# Interface mutations in a minibinder directed at a NUDIX hydrolase

An asparagine on one strand of the target, a NUDIX hydrolase from Eubacteriales, gave the site its character. It hydrogen-bonded to the backbone of an 85-residue minibinder where a loop entered helix 2.

Target sequence: MLEKTFGQKEPSKKYTERVGAYGVGFDKNGKIPVAMTHLYNGKEGYFLLGGGIENDETHSRCIERECLEEAGLKVMPLNFVCKGDYFHFIEQTNTFFHGIGYFYYMEIDKVIANPTEPDHHLVWLTMDEVKEKLFLPHQIWAVEEIYKAFVKKALS

Starting binder: MIEIELRDVKDEEDLKRRLDEELSKLSPEEVKGKIVEVDVIAESEVFLIMGVIVVRRIREKFNIKSVDGEPAEEGDGQIFRLEID

Structure prediction before any mutation:
């Protein structure tokens, strides 16, 4: 299993843990769908489609649900690729946070609805834009790994 | 439920060949309305692409309603559960 840890866990701190599932897919031009939202400071933040696993759903069902909620996007997760986690301090909530992500290659069907999640906007980024704009380092790493493995298969 | 288990998969061609052999034993009537579970244990390079291969090969023969893939509890494996329409 391909795994990577980002940030540094502070031994004396208690971390709030969240387990999520996330999907990476490509359009015919190799662009990656992500969600844009507004950060606490009003600036744009870009995040991979996905989120916290709920109600004993499988990873695939979580990714499908989140893509619909955040982007109105119908997808089919196909292949688990990597697990990444990130230890960081969130000043806005005064929280030591441990995000755990399970990252999947997914097929993209089409936009079928408007997103239902407030302040979420579907944006299609090139790989270079992902490296510049995606907010979380373990998500950038996961997109890079999936891009290397799958972009040629998606474009062919 | 129909179960296919492929252990010690060496490379992409090995996965394709062995999966096609197992699928050739199945008719549409046998799989209609059922779940096909495919458990694959392989080297790291196959691990990254095994789900694409499994779904594409099965899609060629059967109509897939849904796919649930997840890493196996142990080793370098994944479990794919494909609901057939």
């Amino acid at each position: 299993m391909l795994e990577k840890t980002f940030g540094q866990k502070e031994p004396s701190k208690k971390y709030t843990e969240r387990v999520g599932a996330y999907g990476v897919g490509f359009d015919k031009n190799g662009k990656i769908p992500v969600a844009m939202t507004h950060l606490y400071n009003g600036k744009e933040g870009y995040f991979l489609l996905g989120g916290g696993i709920e109600n004993d759903e499988t990873h695939s069902r979580c990714i499908e649900r989140e893509c619909l909620e955040e982007a109105g996007l119908k997808v089919m997760p196909l292949n688990f690729v990597c697990k990444g986690d990130y230890f960081h301090f969130i000043e806005q909530t005064n929280t030591f946070f441990h995000g755990i992500g399970y990252f999947y290659y997914m097929e993209i069907d089409k936009v079928i609805a408007n997103p239902t999640e407030p302040d979420h906007h579907l944006v299609w980024l090139t790989m270079d834009e992902v490296k510049e704009k995606l907010f979380l380092p373990h998500q950038i790493w996961a997109v890079e790994e999936i891009y290397k493995a799958f972009v040629k298969k998606a474009l062919s | 439920m129909i179960e296919i288990e492929l252990r010690d998969v060496k490379d992409e061609e090995d996965l394709k060949r062995r999966l096609d052999e197992e699928l050739s034993k199945l008719s549409p009537e046998e799989v209609k309305g059922k779940i096909v579970e495919v458990d694959v244990i392989a080297e790291s390079e196959v691990f990254l692409i095994m789900g694409v291969i499994v779904v594409r090969r099965i899609r060629e023969k059967f109509n897939i309603k849904s796919v649930d893939g997840e890493p196996a509890e142990e080793g370098d494996g994944q479990i794919f559960r494909l609901e057939i329409d």

Beside this asparagine, N79, the target offered nonpolar surface at M76, L78, F80, Y105 and F150, while R61, E107 and K153 formed salt bridges with the binder. All structures and outcomes described here came from computation rather than experiment. Every mutation was made in the binder, on the current lead, which at first was the starting design.

## 1. Position 76

The first design changed D to N at position 76, a loop residue with no steady target contact. Introducing it was predicted to leave binding essentially intact, and it was not retained. The asparagine only grazed target M1, which suggested that the lost charge had contributed little.

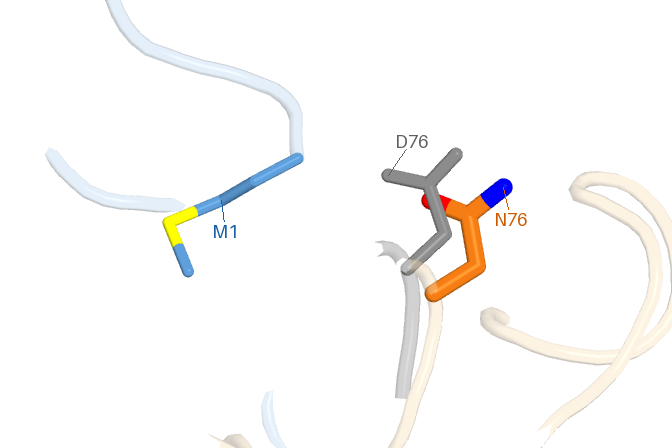
D to N at position 76 near target M1, with the old side chain gray, the new one orange and target residues blue. These views use one predicted model apiece and draw its polar contacts as dashes; the discussion ignores those that don't recur across predictions.

## 2. Positions 68 and 78

D to N at position 68 was paired with Q to I at position 78. On strand 3, D68 had hydrogen-bonded to and rested against target T58 while forming a salt bridge with R61. On strand 4, Q78 had lain against target F80 and hydrogen-bonded to its backbone.

With these mutations, predicted binding appeared greatly diminished, and the current lead stood. No reliable bound arrangement emerged. An isoleucine side chain cannot supply glutamine's hydrogen bond, which offered one explanation, although the mutations were not separated.

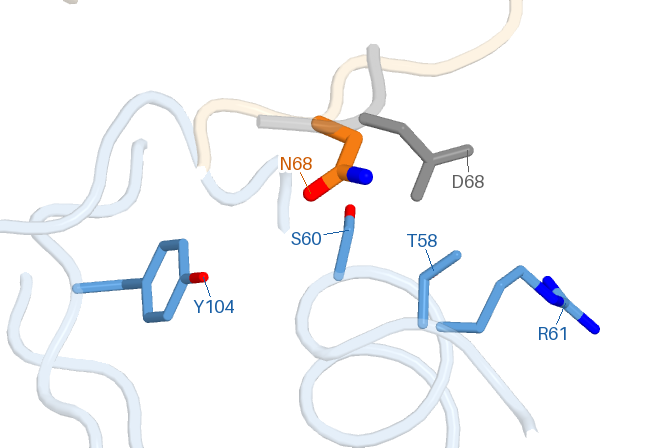
D to N at position 68, with target T58, S60, R61 and Y104.

## 3. Positions 47, 50, 56 and 66

This design combined F to Y at position 47, M to I at position 50, R to H at position 56 and S to E at position 66. Loop residue F47 and helix residue M50 had bonded to target N79 through their backbones, and F47 had also leaned on target F80. R56, in helix 2, lacked a steady partner, and S66, on strand 3, brushed target R61.

If tested, the combination was expected to come out behind the current lead, so it was dropped. Y47 stayed against F80 but lost its bond to N79, whereas I50 kept its own. H56 hydrogen-bonded to target E107, and E66 paired with R61 but lay near target E64. The lost bond and the neighboring like charges may have outweighed the gains.

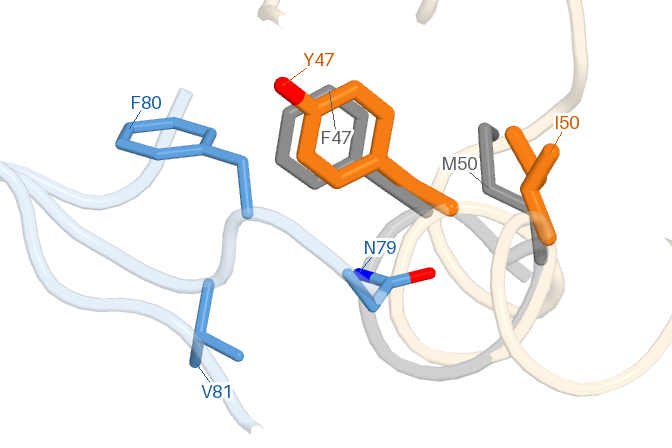
F to Y at position 47 and M to I at position 50, with target N79, F80 and V81.

## 4. Positions 68, 70, 76 and 78

The mutations were D to E at position 68, E to T at position 70, D to K at position 76 and Q to A at position 78. D68 had engaged target T58 and R61, and Q78 target F80. E70, on strand 3, skimmed target Y104, while D76 had no steady contact.

With all four swapped in, the design ended up a much weaker predicted binder and was discarded. It could not be placed confidently on the target. Loss of Q78 was again a plausible but unisolated cause.

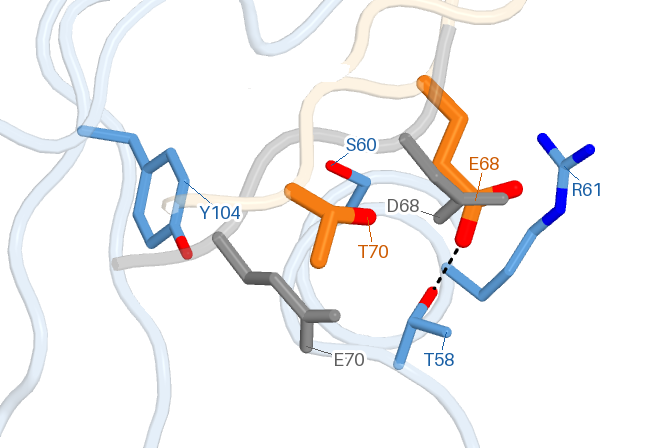
D to E at position 68 and E to T at position 70, with target T58, S60, R61 and Y104.

## 5. Position 59

R to D at position 59 replaced a helix 2 residue that formed a salt bridge with target E107. Introducing it was predicted to lower binding, so the arginine stayed. The short, acidic D59 found no steady partner. Binder R56 paired with E107 instead, apparently without making up the loss.

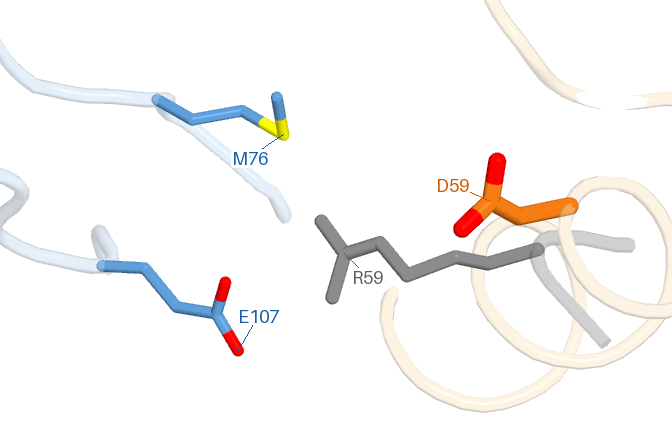
R to D at position 59, with target M76 and E107.

## 6. Positions 48 and 67

L to P at position 48 accompanied V to S at position 67. The backbone of loop residue L48 had bonded to target N79. V67, on strand 3, had made a backbone hydrogen bond to target R61 and touched M76.

In their presence, modelled binding appeared enhanced, and this design became the current lead. P48 kept the N79 bond and settled against target V81 and A149, while S67 kept the R61 bond but left M76. Elsewhere, binder V52 reached target L78, R56 paired with target E107, and G69 lost its bond to target S60. Proline's added packing and rigidity seemed the likelier source of the gain, though it was never tried alone.

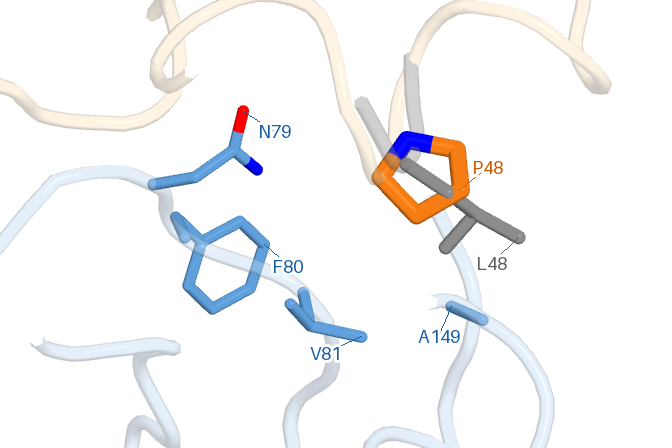
L to P at position 48, with target N79, F80, V81 and A149.

## 7. Positions 70 and 78

E to T at position 70 was combined with Q to F at position 78. E70 had lightly touched target Y104, and Q78 had held target F80 by packing and a hydrogen bond.

In a test, the pair was expected to fall far behind the current lead, and it was set aside. No dependable complex was obtained. Like isoleucine and alanine, phenylalanine lacks glutamine's amide, consistent with a need for that hydrogen bond.

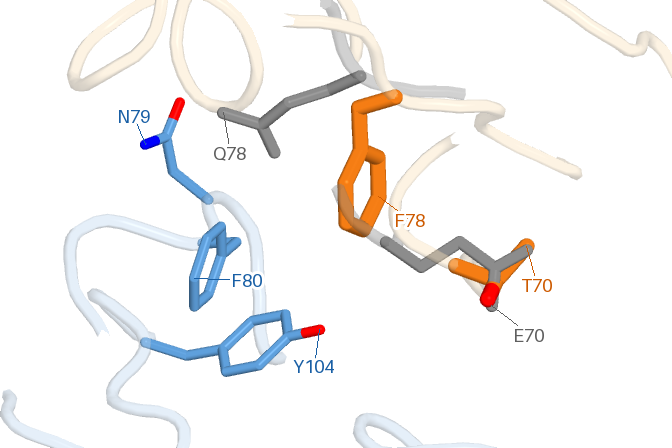
Q to F at position 78 and E to T at position 70, with target N79, F80 and Y104.

## 8. Positions 51 and 52

Helix 2 received G to T at position 51 and V to H at position 52. The G51 backbone had bonded to target N79, and V52 had nestled among target L78, Y105 and F150.

The swap produced a far weaker predicted binder, which was not kept. Its position on the target was uncertain. Threonine may have crowded N79, or the larger, polar histidine may have suited the hydrophobic patch poorly.

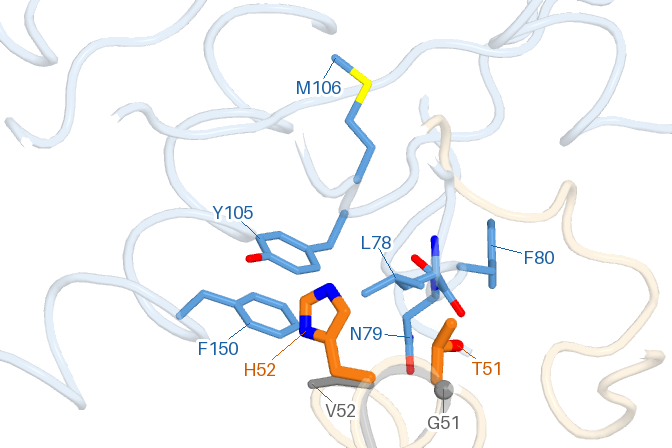
V to H at position 52 and G to T at position 51, overlaid on the earlier design's pose, with target L78, N79, F80, Y105, M106 and F150.

## 9. Positions 50, 55, 69 and 70

This design carried M to W at position 50, V to L at position 55, G to L at position 69 and E to Q at position 70. In helix 2, M50 had bonded to target N79 and V55 had touched L78. On strand 3, the G69 backbone had bonded to target Y104, which E70 grazed.

Introducing these mutations was predicted to lower binding sharply, and none was retained. No credible binding mode remained. Three interface residues had grown, so crowding was a reasonable inference.

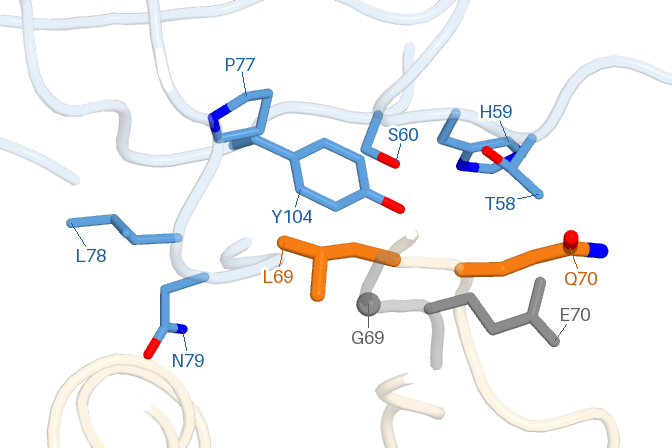
G to L at position 69 and E to Q at position 70, with target T58, H59, S60, P77, L78, N79 and Y104.

## 10. Positions 51 and 56

G to F at position 51 came with R to M at position 56. G51 had bonded to target N79, while R56 had a hydrogen bond to target Y105 and a salt bridge with E107.

With both present, computed binding appeared severely diminished, and the current lead was unchanged. The complex could not be modelled reliably. Both replacements of G51 had now accompanied large losses, suggesting little room there, although removing the arginine could also have mattered.

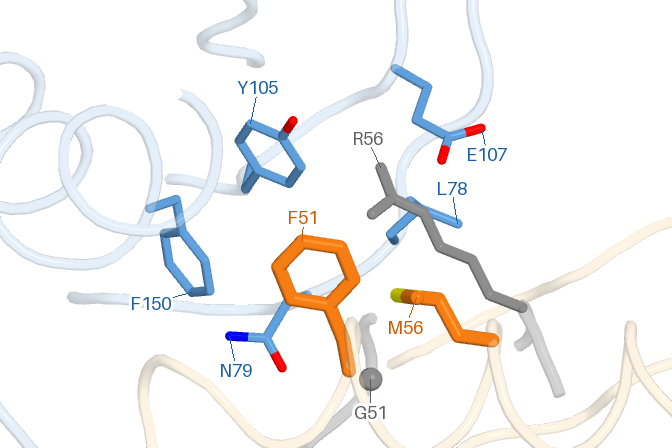
G to F at position 51 and R to M at position 56, with target L78, N79, Y105, E107 and F150.

## 11. Position 69

G to S at position 69 added a small side chain where the backbone bonded to target Y104. If tested, it was expected to come out ahead, and it became the current lead.

S69 preserved that bond, and the binder's own F80 came to rest against target N79. However, F47 and M50 lost their bonds to N79, and V52 lost contact with target L78. These contacts did not readily explain the gain.

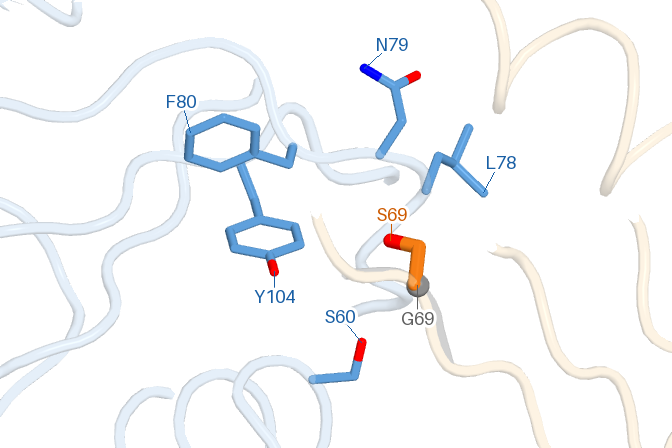
G to S at position 69, with target S60, L78, N79, F80 and Y104.

## 12. Positions 50 and 67

M to E at position 50 was joined by S to I at position 67. M50 by then only brushed target N79, and the S67 backbone bonded to target R61.

After the swap, the design ended up a much weaker predicted binder and was rejected. E50 still skimmed N79, and I67 kept its bond while reaching target M76, but binder F47 lost its packing against target F80. A charge at position 50 may have disturbed the adjoining loop, though isoleucine could not be ruled out.

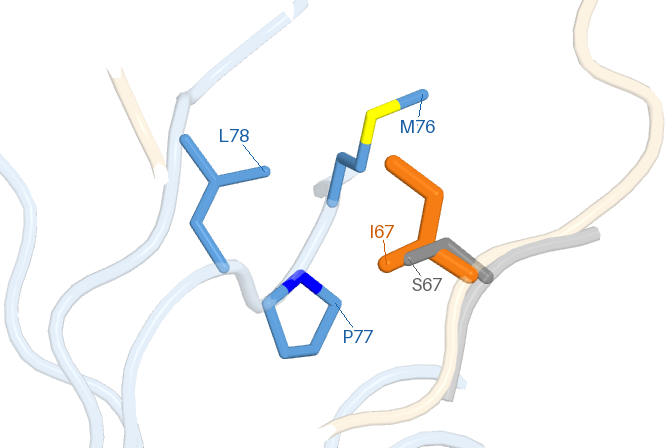
S to I at position 67, with target M76, P77 and L78.

## 13. Position 14

D to E at position 14 lengthened a helix 1 residue without steady target contacts. Introducing it was predicted to leave binding about the same, and it was not adopted. E14 likewise found no partner, presumably lying too far from the interface.

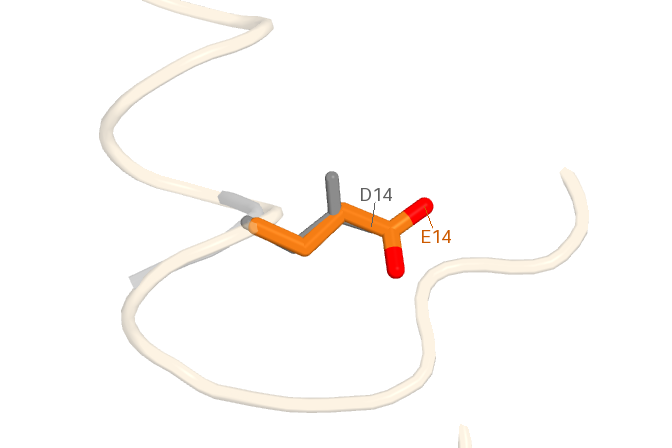
D to E at position 14, with no target residue close enough to be drawn.

## 14. Positions 67, 69, 76 and 82

The mutations were S to V at position 67, S to A at position 69, D to N at position 76 and L to I at position 82. The serines had made backbone bonds to target R61 and Y104, respectively. D76 grazed target M1, and L82, on strand 4, had no steady contact.

In their presence, predicted binding appeared enhanced, and all four entered the current lead. V67 regained target M76, A69 bonded through its backbone to both S60 and Y104, and contacts at positions 76 and 82 were unchanged. Binder F47 and M50 recovered their bonds to target N79 as binder F80 withdrew. The strand 3 mutations were the likeliest contributors, but neither was isolated.

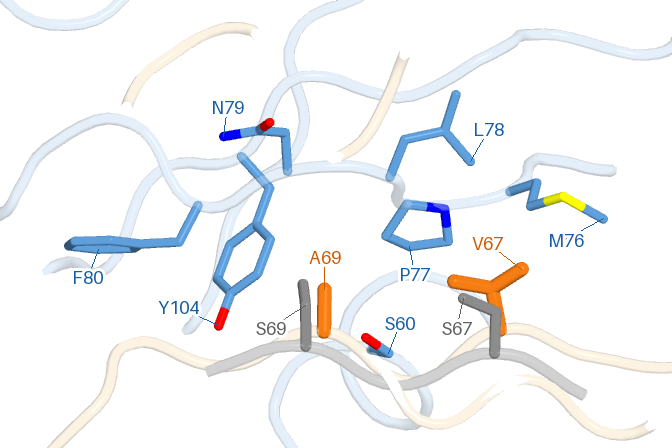
S to A at position 69 and S to V at position 67, with target S60, M76, P77, L78, N79, F80 and Y104.

## 15. Position 68

D to I at position 68 replaced the residue that hydrogen-bonded to target T58 and paired with R61. In a test, it was expected to finish about level with the current lead, which was kept.

I68 lay against target T58, S60 and R61, so packing apparently compensated for the polar contacts. This tolerance pointed further toward Q78 as the source of the losses in designs 2 and 4.

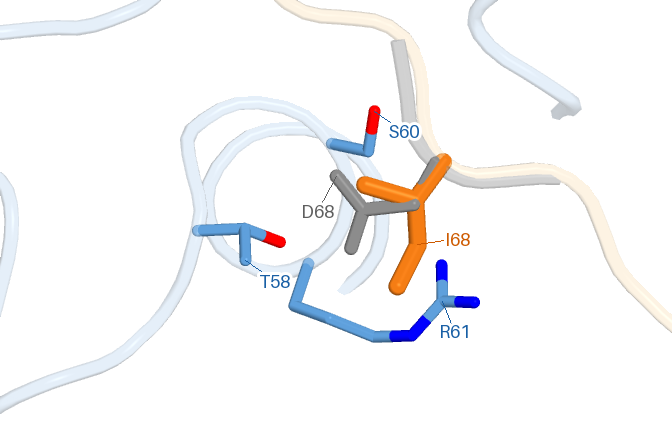
D to I at position 68, with target T58, S60 and R61.

## What the predictions favored

Design 14 was the best overall, with a confidently modelled interface and far better predicted binding than the start. Its net mutations were L to P at position 48, G to A at position 69, D to N at position 76 and L to I at position 82.

Final binder: MIEIELRDVKDEEDLKRRLDEELSKLSPEEVKGKIVEVDVIAESEVFPIMGVIVVRRIREKFNIKSVDAEPAEEGNGQIFRIEID

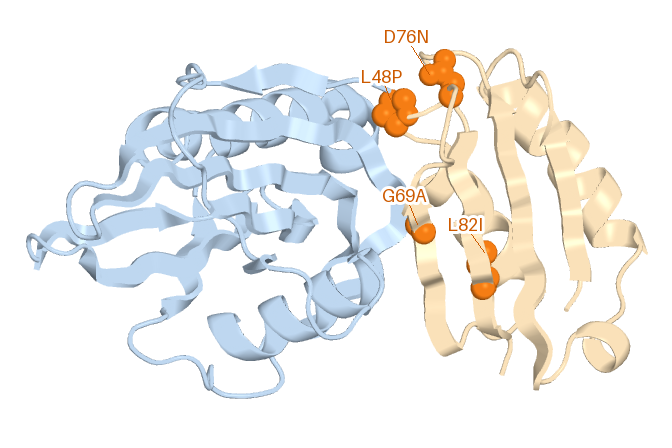
The final complex, with the target pale blue, the binder pale orange and side chains that differ from the start shown as orange spheres.

The predictions favored a binder that held target N79 with the backbones of F47, P48, M50 and G51, with proline also covering target V81 and A149. Nonpolar I49, V52 and V55 served the target patch of L78, Y105 and F150, and positively charged R59 met target E107. Strand 3 supplied backbone bonds, with valine at position 67 against target M76, aspartate or isoleucine at 68, and a small alanine or serine at 69. P71 and the hydrogen-bonding Q78 completed the interface at target F80.

The predictions disfavored an acidic residue at position 59. On the less certain evidence of combined mutations, they also argued against replacing G51 or Q78, adding charge at position 50 or polarity at 52, and placing bulk at 69.